The target is a STAS domain-containing protein from Gammaproteobacteria.

Target sequence: MSPSSNGLSGLGVSLIRVSDNQLAISGDMLFASATRLRSEGQKLIPGMADRISVDLSQVGRVGSVGISVLMCWLRMAQVLGKTLVFVNAPDDMLDVSRVSSLDTVIPFSS

Starting binder sequence: SEIKKMFEQRIELAEKYKDKLSEKDYKAVIKFIKEEMEKDLDESAKLVVIEGIKDRIEILAERNN

In silico complex, binder last:
Amino acid sequence: MSPSSNGLSGLGVSLIRVSDNQLAISGDMLFASATRLRSEGQKLIPGMADRISVDLSQVGRVGSVGISVLMCWLRMAQVLGKTLVFVNAPDDMLDVSRVSSLDTVIPFSS
Amino acid sequence: SEIKKMFEQRIELAEKYKDKLSEKDYKAVIKFIKEEMEKDLDESAKLVVIEGIKDRIEILAERNN
Repeated sequence: MSPSSNGLSGLGVSLIRVSDNQLAISGDMLFASATRLRSEGQKLIPGMADRISVDLSQVGRVGSVGISVLMCWLRMAQVLGKTLVFVNAPDDMLDVSRVSSLDTVIPFSS
Repeated sequence: SEIKKMFEQRIELAEKYKDKLSEKDYKAVIKFIKEEMEKDLDESAKLVVIEGIKDRIEILAERNN
């Protein structure tokens, strides 16, 4: 099965299924892209492995709406009995998460 | 507005789950809701935030249960 994540074309963000257990985000996680980014992850996660990592190393700017997208995916994984972890988050994303007290909810890993 | 009512429903949801949340988590959720209600975001972005708030409450409530 080929990786695919094309519902985001023209929005300055990309979500790619790298493998059965790895997603990658690149670009800005701002309000304009957040709705589609959420939907694209919701389409991919159910068919993926029980343990999924989301590589955030290529994320640019992020707002609270972007962090809300990660929350949505985390809840879906929890309901499905899957483990979702977020790796290589840039410092700016960690800062936004801390301001909203979401750093204790979202399992960020280095 | 419809969006403001949806945020207010999230306040009510946090209150419903108050006994399953730490005081710190409850206060953080309420503060976040009030701040996000006042942001100048388009409505589709706010719907994402509104669902994220529900998800946050449910994740936290399940962890404490």

All structures and binding outcomes here are computed predictions, with no experiments behind them.

## Variant 1

In the starting binder, the first parent, Ile59 rests against target Leu74 and Arg75, while Leu47 makes no lasting contact. Are Leu47Asp and Ile59Arg expected to increase affinity for the target?

Result: No; a large decrease is expected. No reliable bound arrangement emerges. Arg59 might repel target Arg75, but either mutation could be responsible.

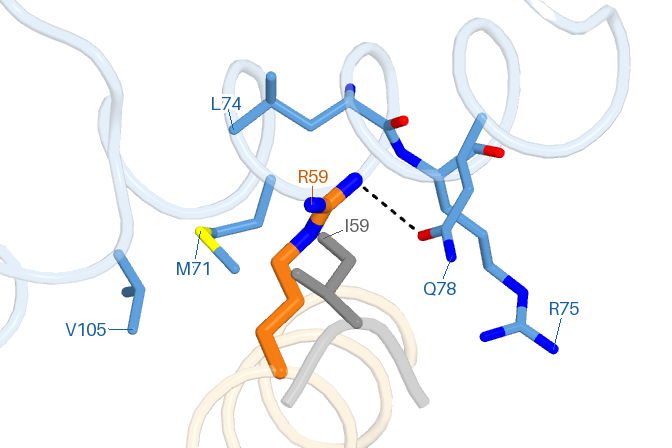
Ile59Arg near target Leu74 and Arg75, with the old side chain gray, the new one orange and target residues blue. Dashes in these pictures mark polar contacts in a single prediction; the text follows the consensus of the predictions, so the two can differ.

## Variant 2

Binder Ala45 touches target Phe31, and Leu47 lacks a steady partner. Binder Arg56 lies against target Met71 and Leu102 and hydrogen-bonds to the backbone of Ser100 and Ser101. How would you describe the impact of Ala45Ile, Leu47Phe and Arg56Tyr on binding?

Result: Strongly negative, most likely. The binder cannot be placed with confidence. One possible cause is that tyrosine cannot reproduce arginine's hydrogen bonds.

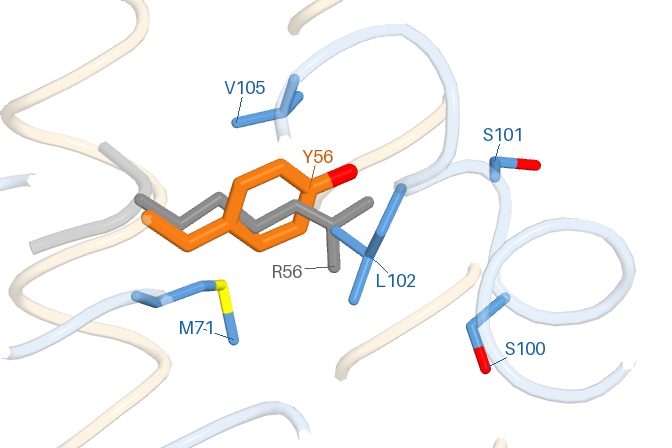
Arg56Tyr near target Met71, Ser100, Ser101 and Leu102.

## Variant 3

Val49, in the binder's third helix, sits against target Val65. What happens to binding when the binder carries Val49Phe?

Result: Binding probably deteriorates sharply. Phe49 touches target Ser64 and Val65, but binder Glu36 loses its hydrogen bond to Ser64, and binder Arg63 stops packing against target Val105. The ring seems too bulky here.

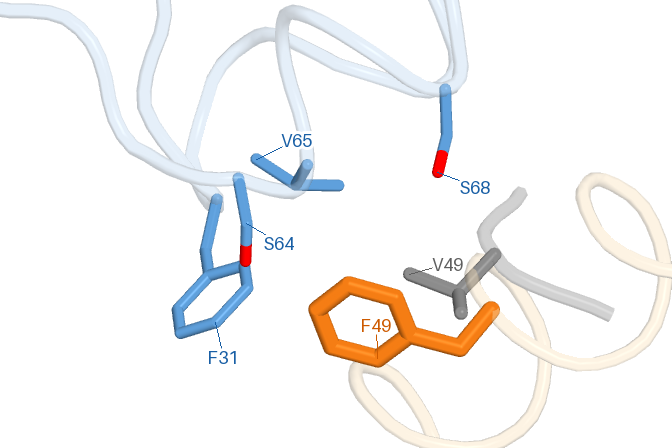
Val49Phe near target Ser64 and Val65.

## Variant 4

Binder Ser44 has no regular partner, and Val49 meets target Val65. What's the verdict on Ser44Asp with Val49Ile?

Result: Favourable: predicted binding improves, and this becomes the parent. Ile49 keeps the Val65 contact, Asp44 stays free, and binder Asp55 leaves target Cys72. Isoleucine may fill the space better, though Asp44 could also contribute.

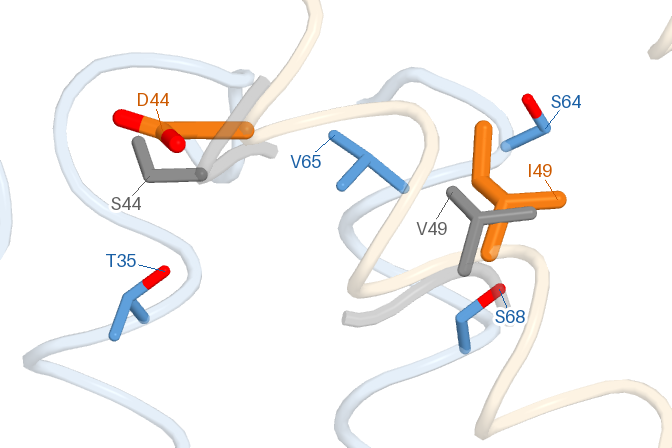
Val49Ile and Ser44Asp, with target Thr35, Ser64, Val65 and Ser68.

## Variant 5

Binder Glu51 only grazes target Arg38. Is Glu51Thr expected to increase affinity?

Result: No; a large decrease is expected. Thr51 gains a contact with target Cys72, so the contacts do not explain the drop. Losing a negative charge near Arg38 may matter, as may threonine's weaker preference for helices.

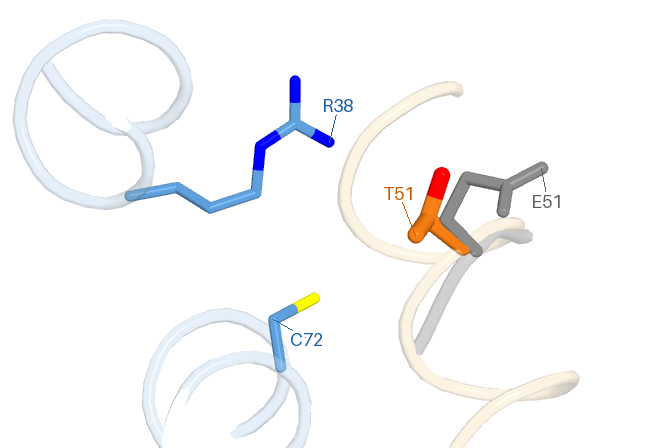
Glu51Thr near target Arg38 and Cys72.

## Variant 6

Binder Phe32 touches target Ser64 and Ser100, Val48 nestles against target Ala34, Thr35 and Val65, and Glu51 skims target Arg38. How would you describe the impact of Phe32Tyr, Val48Thr and Glu51Ala?

Result: Very negative for binding, most likely. Tyr32 trades Ser64 for target Leu102, Thr48 keeps only Val65, and Ala51 brushes Arg38 and target Cys72. A hydroxyl at 48 may suit this largely nonpolar spot poorly, and Glu51's charge is gone again.

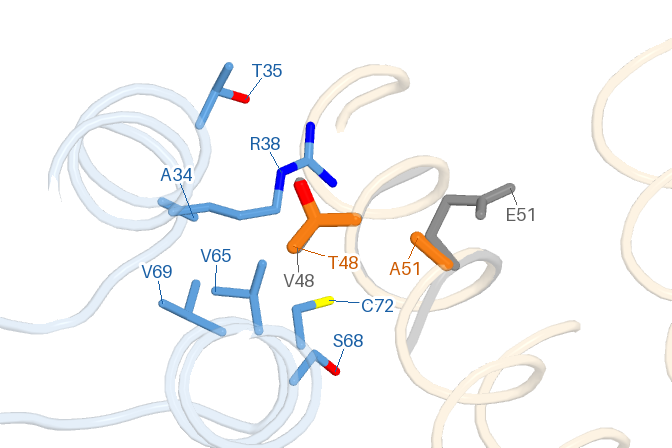
Val48Thr and Glu51Ala near target Ala34, Thr35, Arg38 and Val65.

## Variant 7

Binder Phe32 meets target Ser64 and Ser100, Ala45 meets target Phe31, and Asp55 meets target Met71 and Arg75. What happens to binding with Phe32Leu, Ala45Ser and Asp55Glu?

Result: Binding probably deteriorates badly. The prediction settles on no trustworthy complex, leaving no contacts to single out a cause.

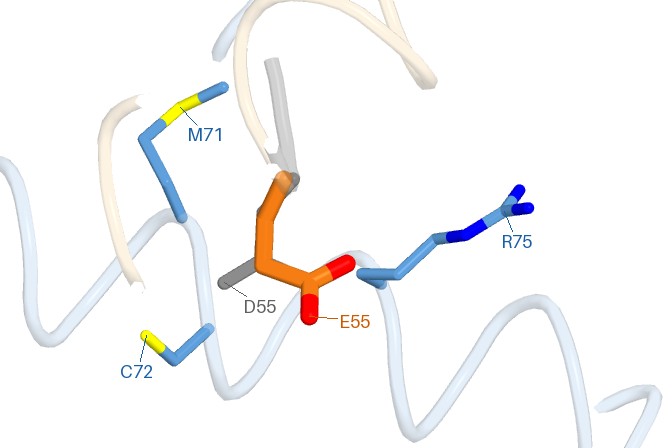
Asp55Glu near target Met71, Cys72 and Arg75.

## Variant 8

Asp42, in the loop before the binder's third helix, lies against target Phe31. What's the verdict on Asp42Pro?

Result: Favourable: binding is predicted to improve, making this the parent. Pro42 retains the contact. Its nonpolar ring probably suits an aromatic neighbour better than a carboxylate does, and it may stiffen the loop.

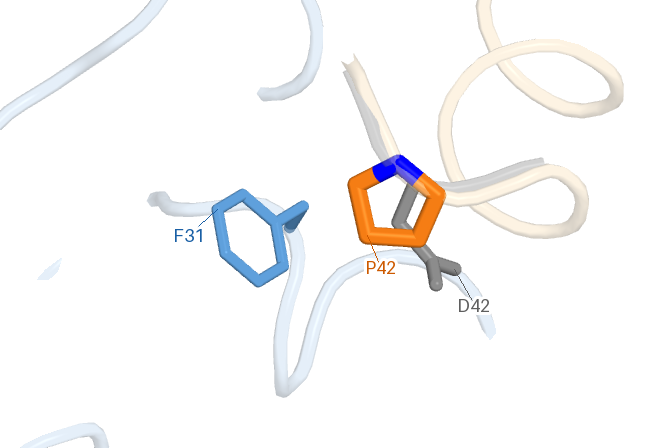
Asp42Pro beside target Phe31.

## Variant 9

Glu8, in the binder's first helix, makes no stable contact with the target. Is Glu8Asp expected to increase affinity?

Result: No; essentially no change is expected, and the parent stays. Asp8 keeps the charge and is likewise away from the interface.

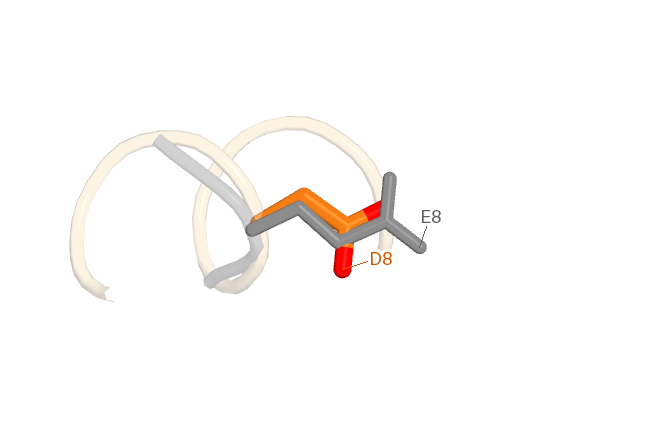
Glu8Asp, with no target residue close enough to draw.

## Variant 10

Binder Leu47 brushes target Arg38, Ile49 touches target Val65, and Asp55 now lies against target Met71, Cys72 and Arg75. How would you describe the impact of Leu47Gln, Ile49Asn and Asp55Gln on binding?

Result: Negative, most likely. All three positions keep their partners, and Asn49 adds a hydrogen bond to target Ser68. That bond may not repay the cost of putting a polar group against Val65.

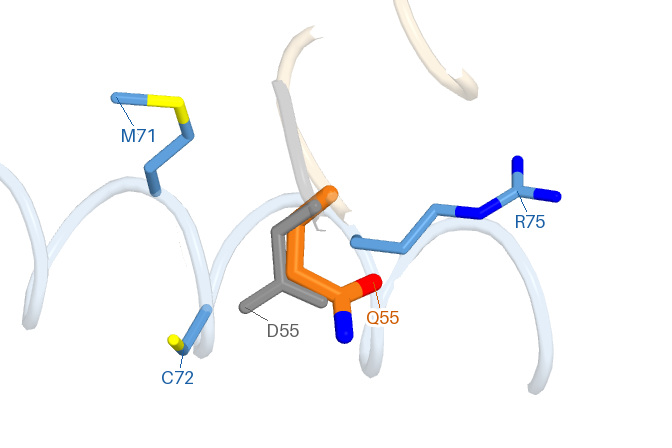
Asp55Gln near target Met71, Cys72 and Arg75.

## Variant 11

Glu36, in the binder's second helix, hydrogen-bonds to target Ser64. What happens to binding with Glu36Thr?

Result: Binding probably deteriorates. Thr36 has no lasting target contact and is presumably too short to reach the serine.

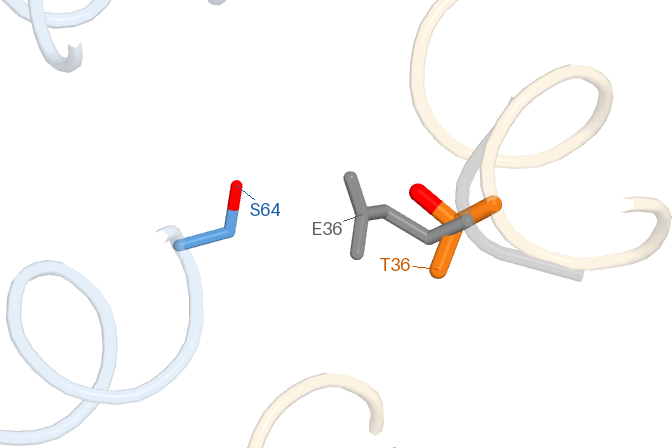
Glu36Thr near target Ser64.

## Variant 12

Binder Pro42 touches target Phe31. Binder Arg56 contacts target Met71 and Leu102 and bonds to the backbone of Ser100 and Ser101, while Arg63 bonds to that of target Val105. What's the verdict on Pro42Val, Arg56Trp and Arg63Gln?

Result: Unfavourable, with weaker predicted binding. Val42 still meets Phe31, Trp56 touches Met71, Leu102 and Val105, and Gln63 grazes target Gln78. The backbone hydrogen bonds from both positions vanish, and extra nonpolar contact apparently cannot compensate.

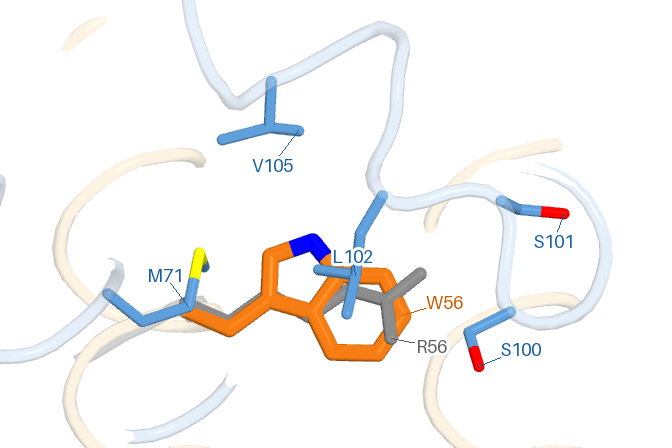
Arg56Trp near target Met71, Ser100, Ser101, Leu102 and Val105.

## Variant 13

Binder Phe32 rests on target Ser100. Binder Ile59 contacts target Leu74 and Arg75 and makes a backbone hydrogen bond with Gln78. Are Phe32Gly and Ile59Met expected to increase affinity?

Result: No; a decrease is expected. Met59 loses that bond but additionally reaches target Met71 and Val105, while Gly32 has no steady contact. Glycine may leave a gap and loosen the second helix.

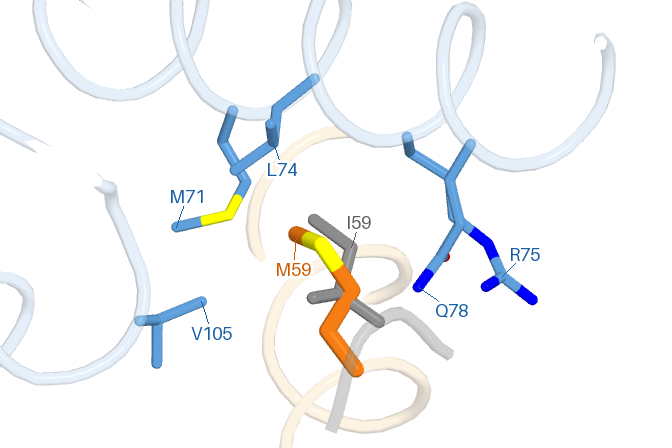
Ile59Met near target Met71, Leu74, Arg75 and Val105.

## Variant 14

Binder Ile49 meets target Val65, and Asp55 meets target Met71, Cys72 and Arg75. How would you describe the impact of Ile49Val and Asp55Glu on binding?

Result: Strongly negative, most likely. Both keep their partners, and Glu55 even forms a salt bridge with Arg75, so the contacts offer little explanation. Valine may underfill its site, or glutamate may crowd the target helix.

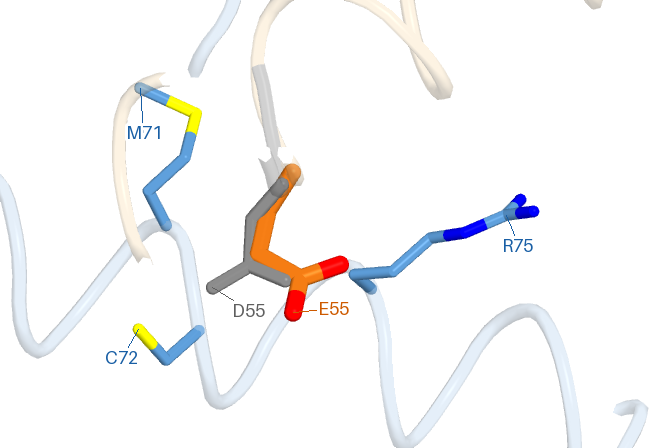
Asp55Glu beside target Met71, Cys72 and Arg75.

## Variant 15

Binder Leu41 skims target Phe31, Asp55 touches target Met71, Cys72 and Arg75, and Glu62 touches target Gln78. What happens to binding with Leu41Met, Asp55Ser and Glu62Tyr?

Result: Binding probably improves, and this becomes the parent. Met41 settles against Phe31, Ser55 keeps Met71 and Arg75, and Tyr62 shifts to Arg75. Binder Glu51 also reaches Cys72. Methionine pairs well with aromatic rings, as tyrosine does with arginine, but no mutation can be credited alone.

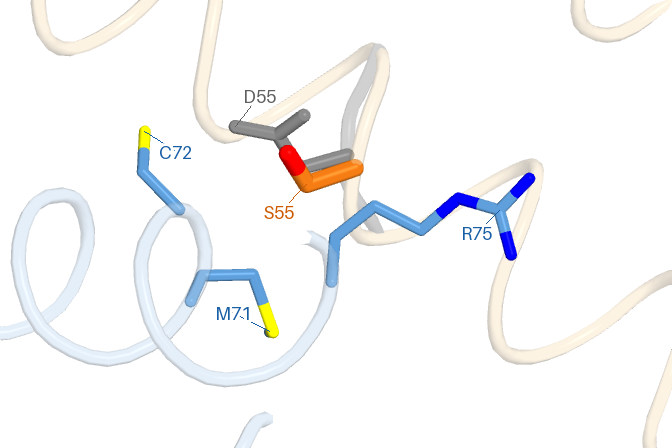
Asp55Ser near target Met71, Cys72 and Arg75.

## Variant 16

Binder Glu36 bonds to target Ser64, Ile49 touches target Val65, and Ile59 touches target Leu74 and Arg75. What's the verdict on Glu36Gln, Ile49Ala and Ile59Phe?

Result: Unfavourable, with much weaker predicted binding. The binder shifts: Gln36 and Ala49 move to target Val99, and Phe59 spreads onto target Met71, Gln78 and Val105. Binder Met41 and Pro42 leave target Phe31. Shrinking one anchor while enlarging another may unseat the third helix.

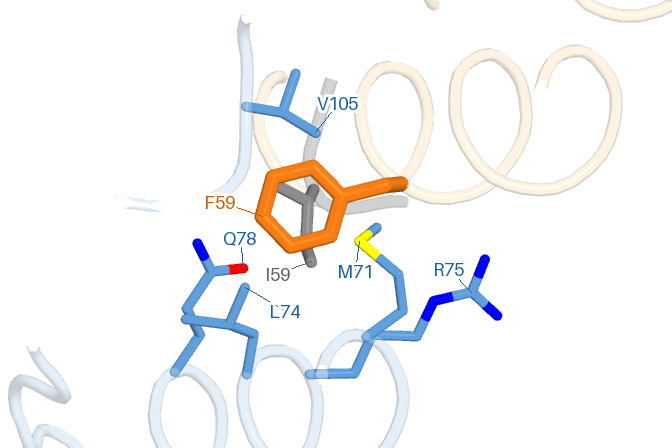
Ile59Phe near target Met71, Leu74, Arg75, Gln78 and Val105.

## Variant 17

Binder Met41 and Pro42 both lie against target Phe31. Are Met41Tyr and Pro42Phe expected to increase affinity?

Result: No; a large decrease is expected. Tyr41 hydrogen-bonds to target Ser64 instead, and Phe42 finds no steady partner. The loop seems unable to fit two aromatic rings against Phe31.

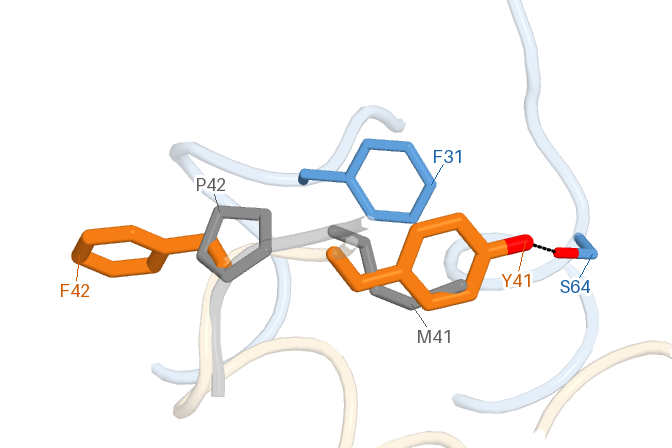
Met41Tyr and Pro42Phe, with target Phe31 and Ser64.

## Variant 18

Ala28, in the binder's second helix, lightly touches target Ser101. How would you describe the impact of Ala28Leu on binding?

Result: Negligible, most likely, so the parent stays. Leu28 makes fuller contact with Ser101, but a small polar residue probably offers leucine little reward.

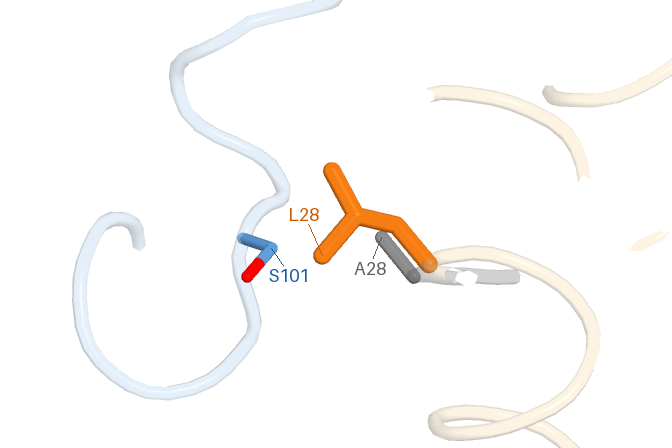
Ala28Leu beside target Ser101.

## What the predictions favour

The best design is variant 15, carrying Leu41Met, Asp42Pro, Ser44Asp, Val49Ile, Asp55Ser and Glu62Tyr. It is predicted to bind far better than the starting binder, with a confidently modelled interface.

Final binder sequence: SEIKKMFEQRIELAEKYKDKLSEKDYKAVIKFIKEEMEKDMPEDAKLVIIEGIKSRIEILAYRNN

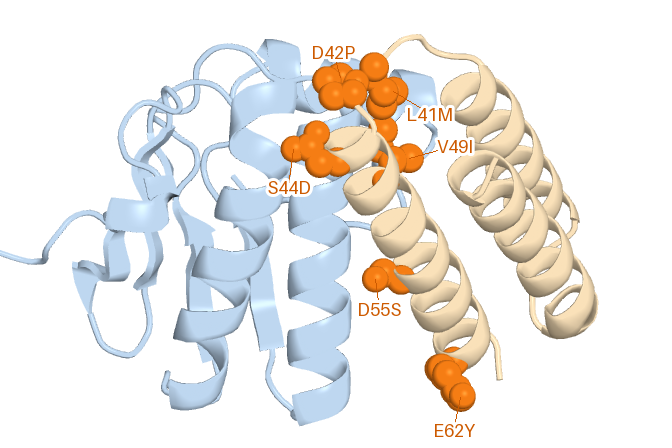
The final complex, with the target pale blue, the binder pale orange and side chains that differ from the start as orange spheres.

The predictions favour nonpolar side chains of moderate size along the binder's loop and third helix. Met41, Pro42 and Ala45 gather around target Phe31, Val48 and Ile49 cover target Val65, Ile59 meets target Leu74, and Leu60 meets target Val105. On the second helix, Phe32 rests against target Ser64 and Ser100.

They also favour polar groups with enough reach: binder Glu36 to target Ser64, Arg56 to the backbone of target Ser100 and Ser101, and Arg63 to that of target Thr104. Target Arg75 is flanked by the binder's small Ser55, salt-bridging Glu58 and aromatic Tyr62.

The clearest things to avoid, each tested alone, are phenylalanine at binder position 49 and threonine in place of Glu36 or Glu51. Evidence from combined mutations also argues against aromatic rings at 41, 42 and 56, polar residues at 48 and 49, longer side chains at 55, and replacing Phe32 or Ile59. An added contact or salt bridge does not by itself mean better predicted binding.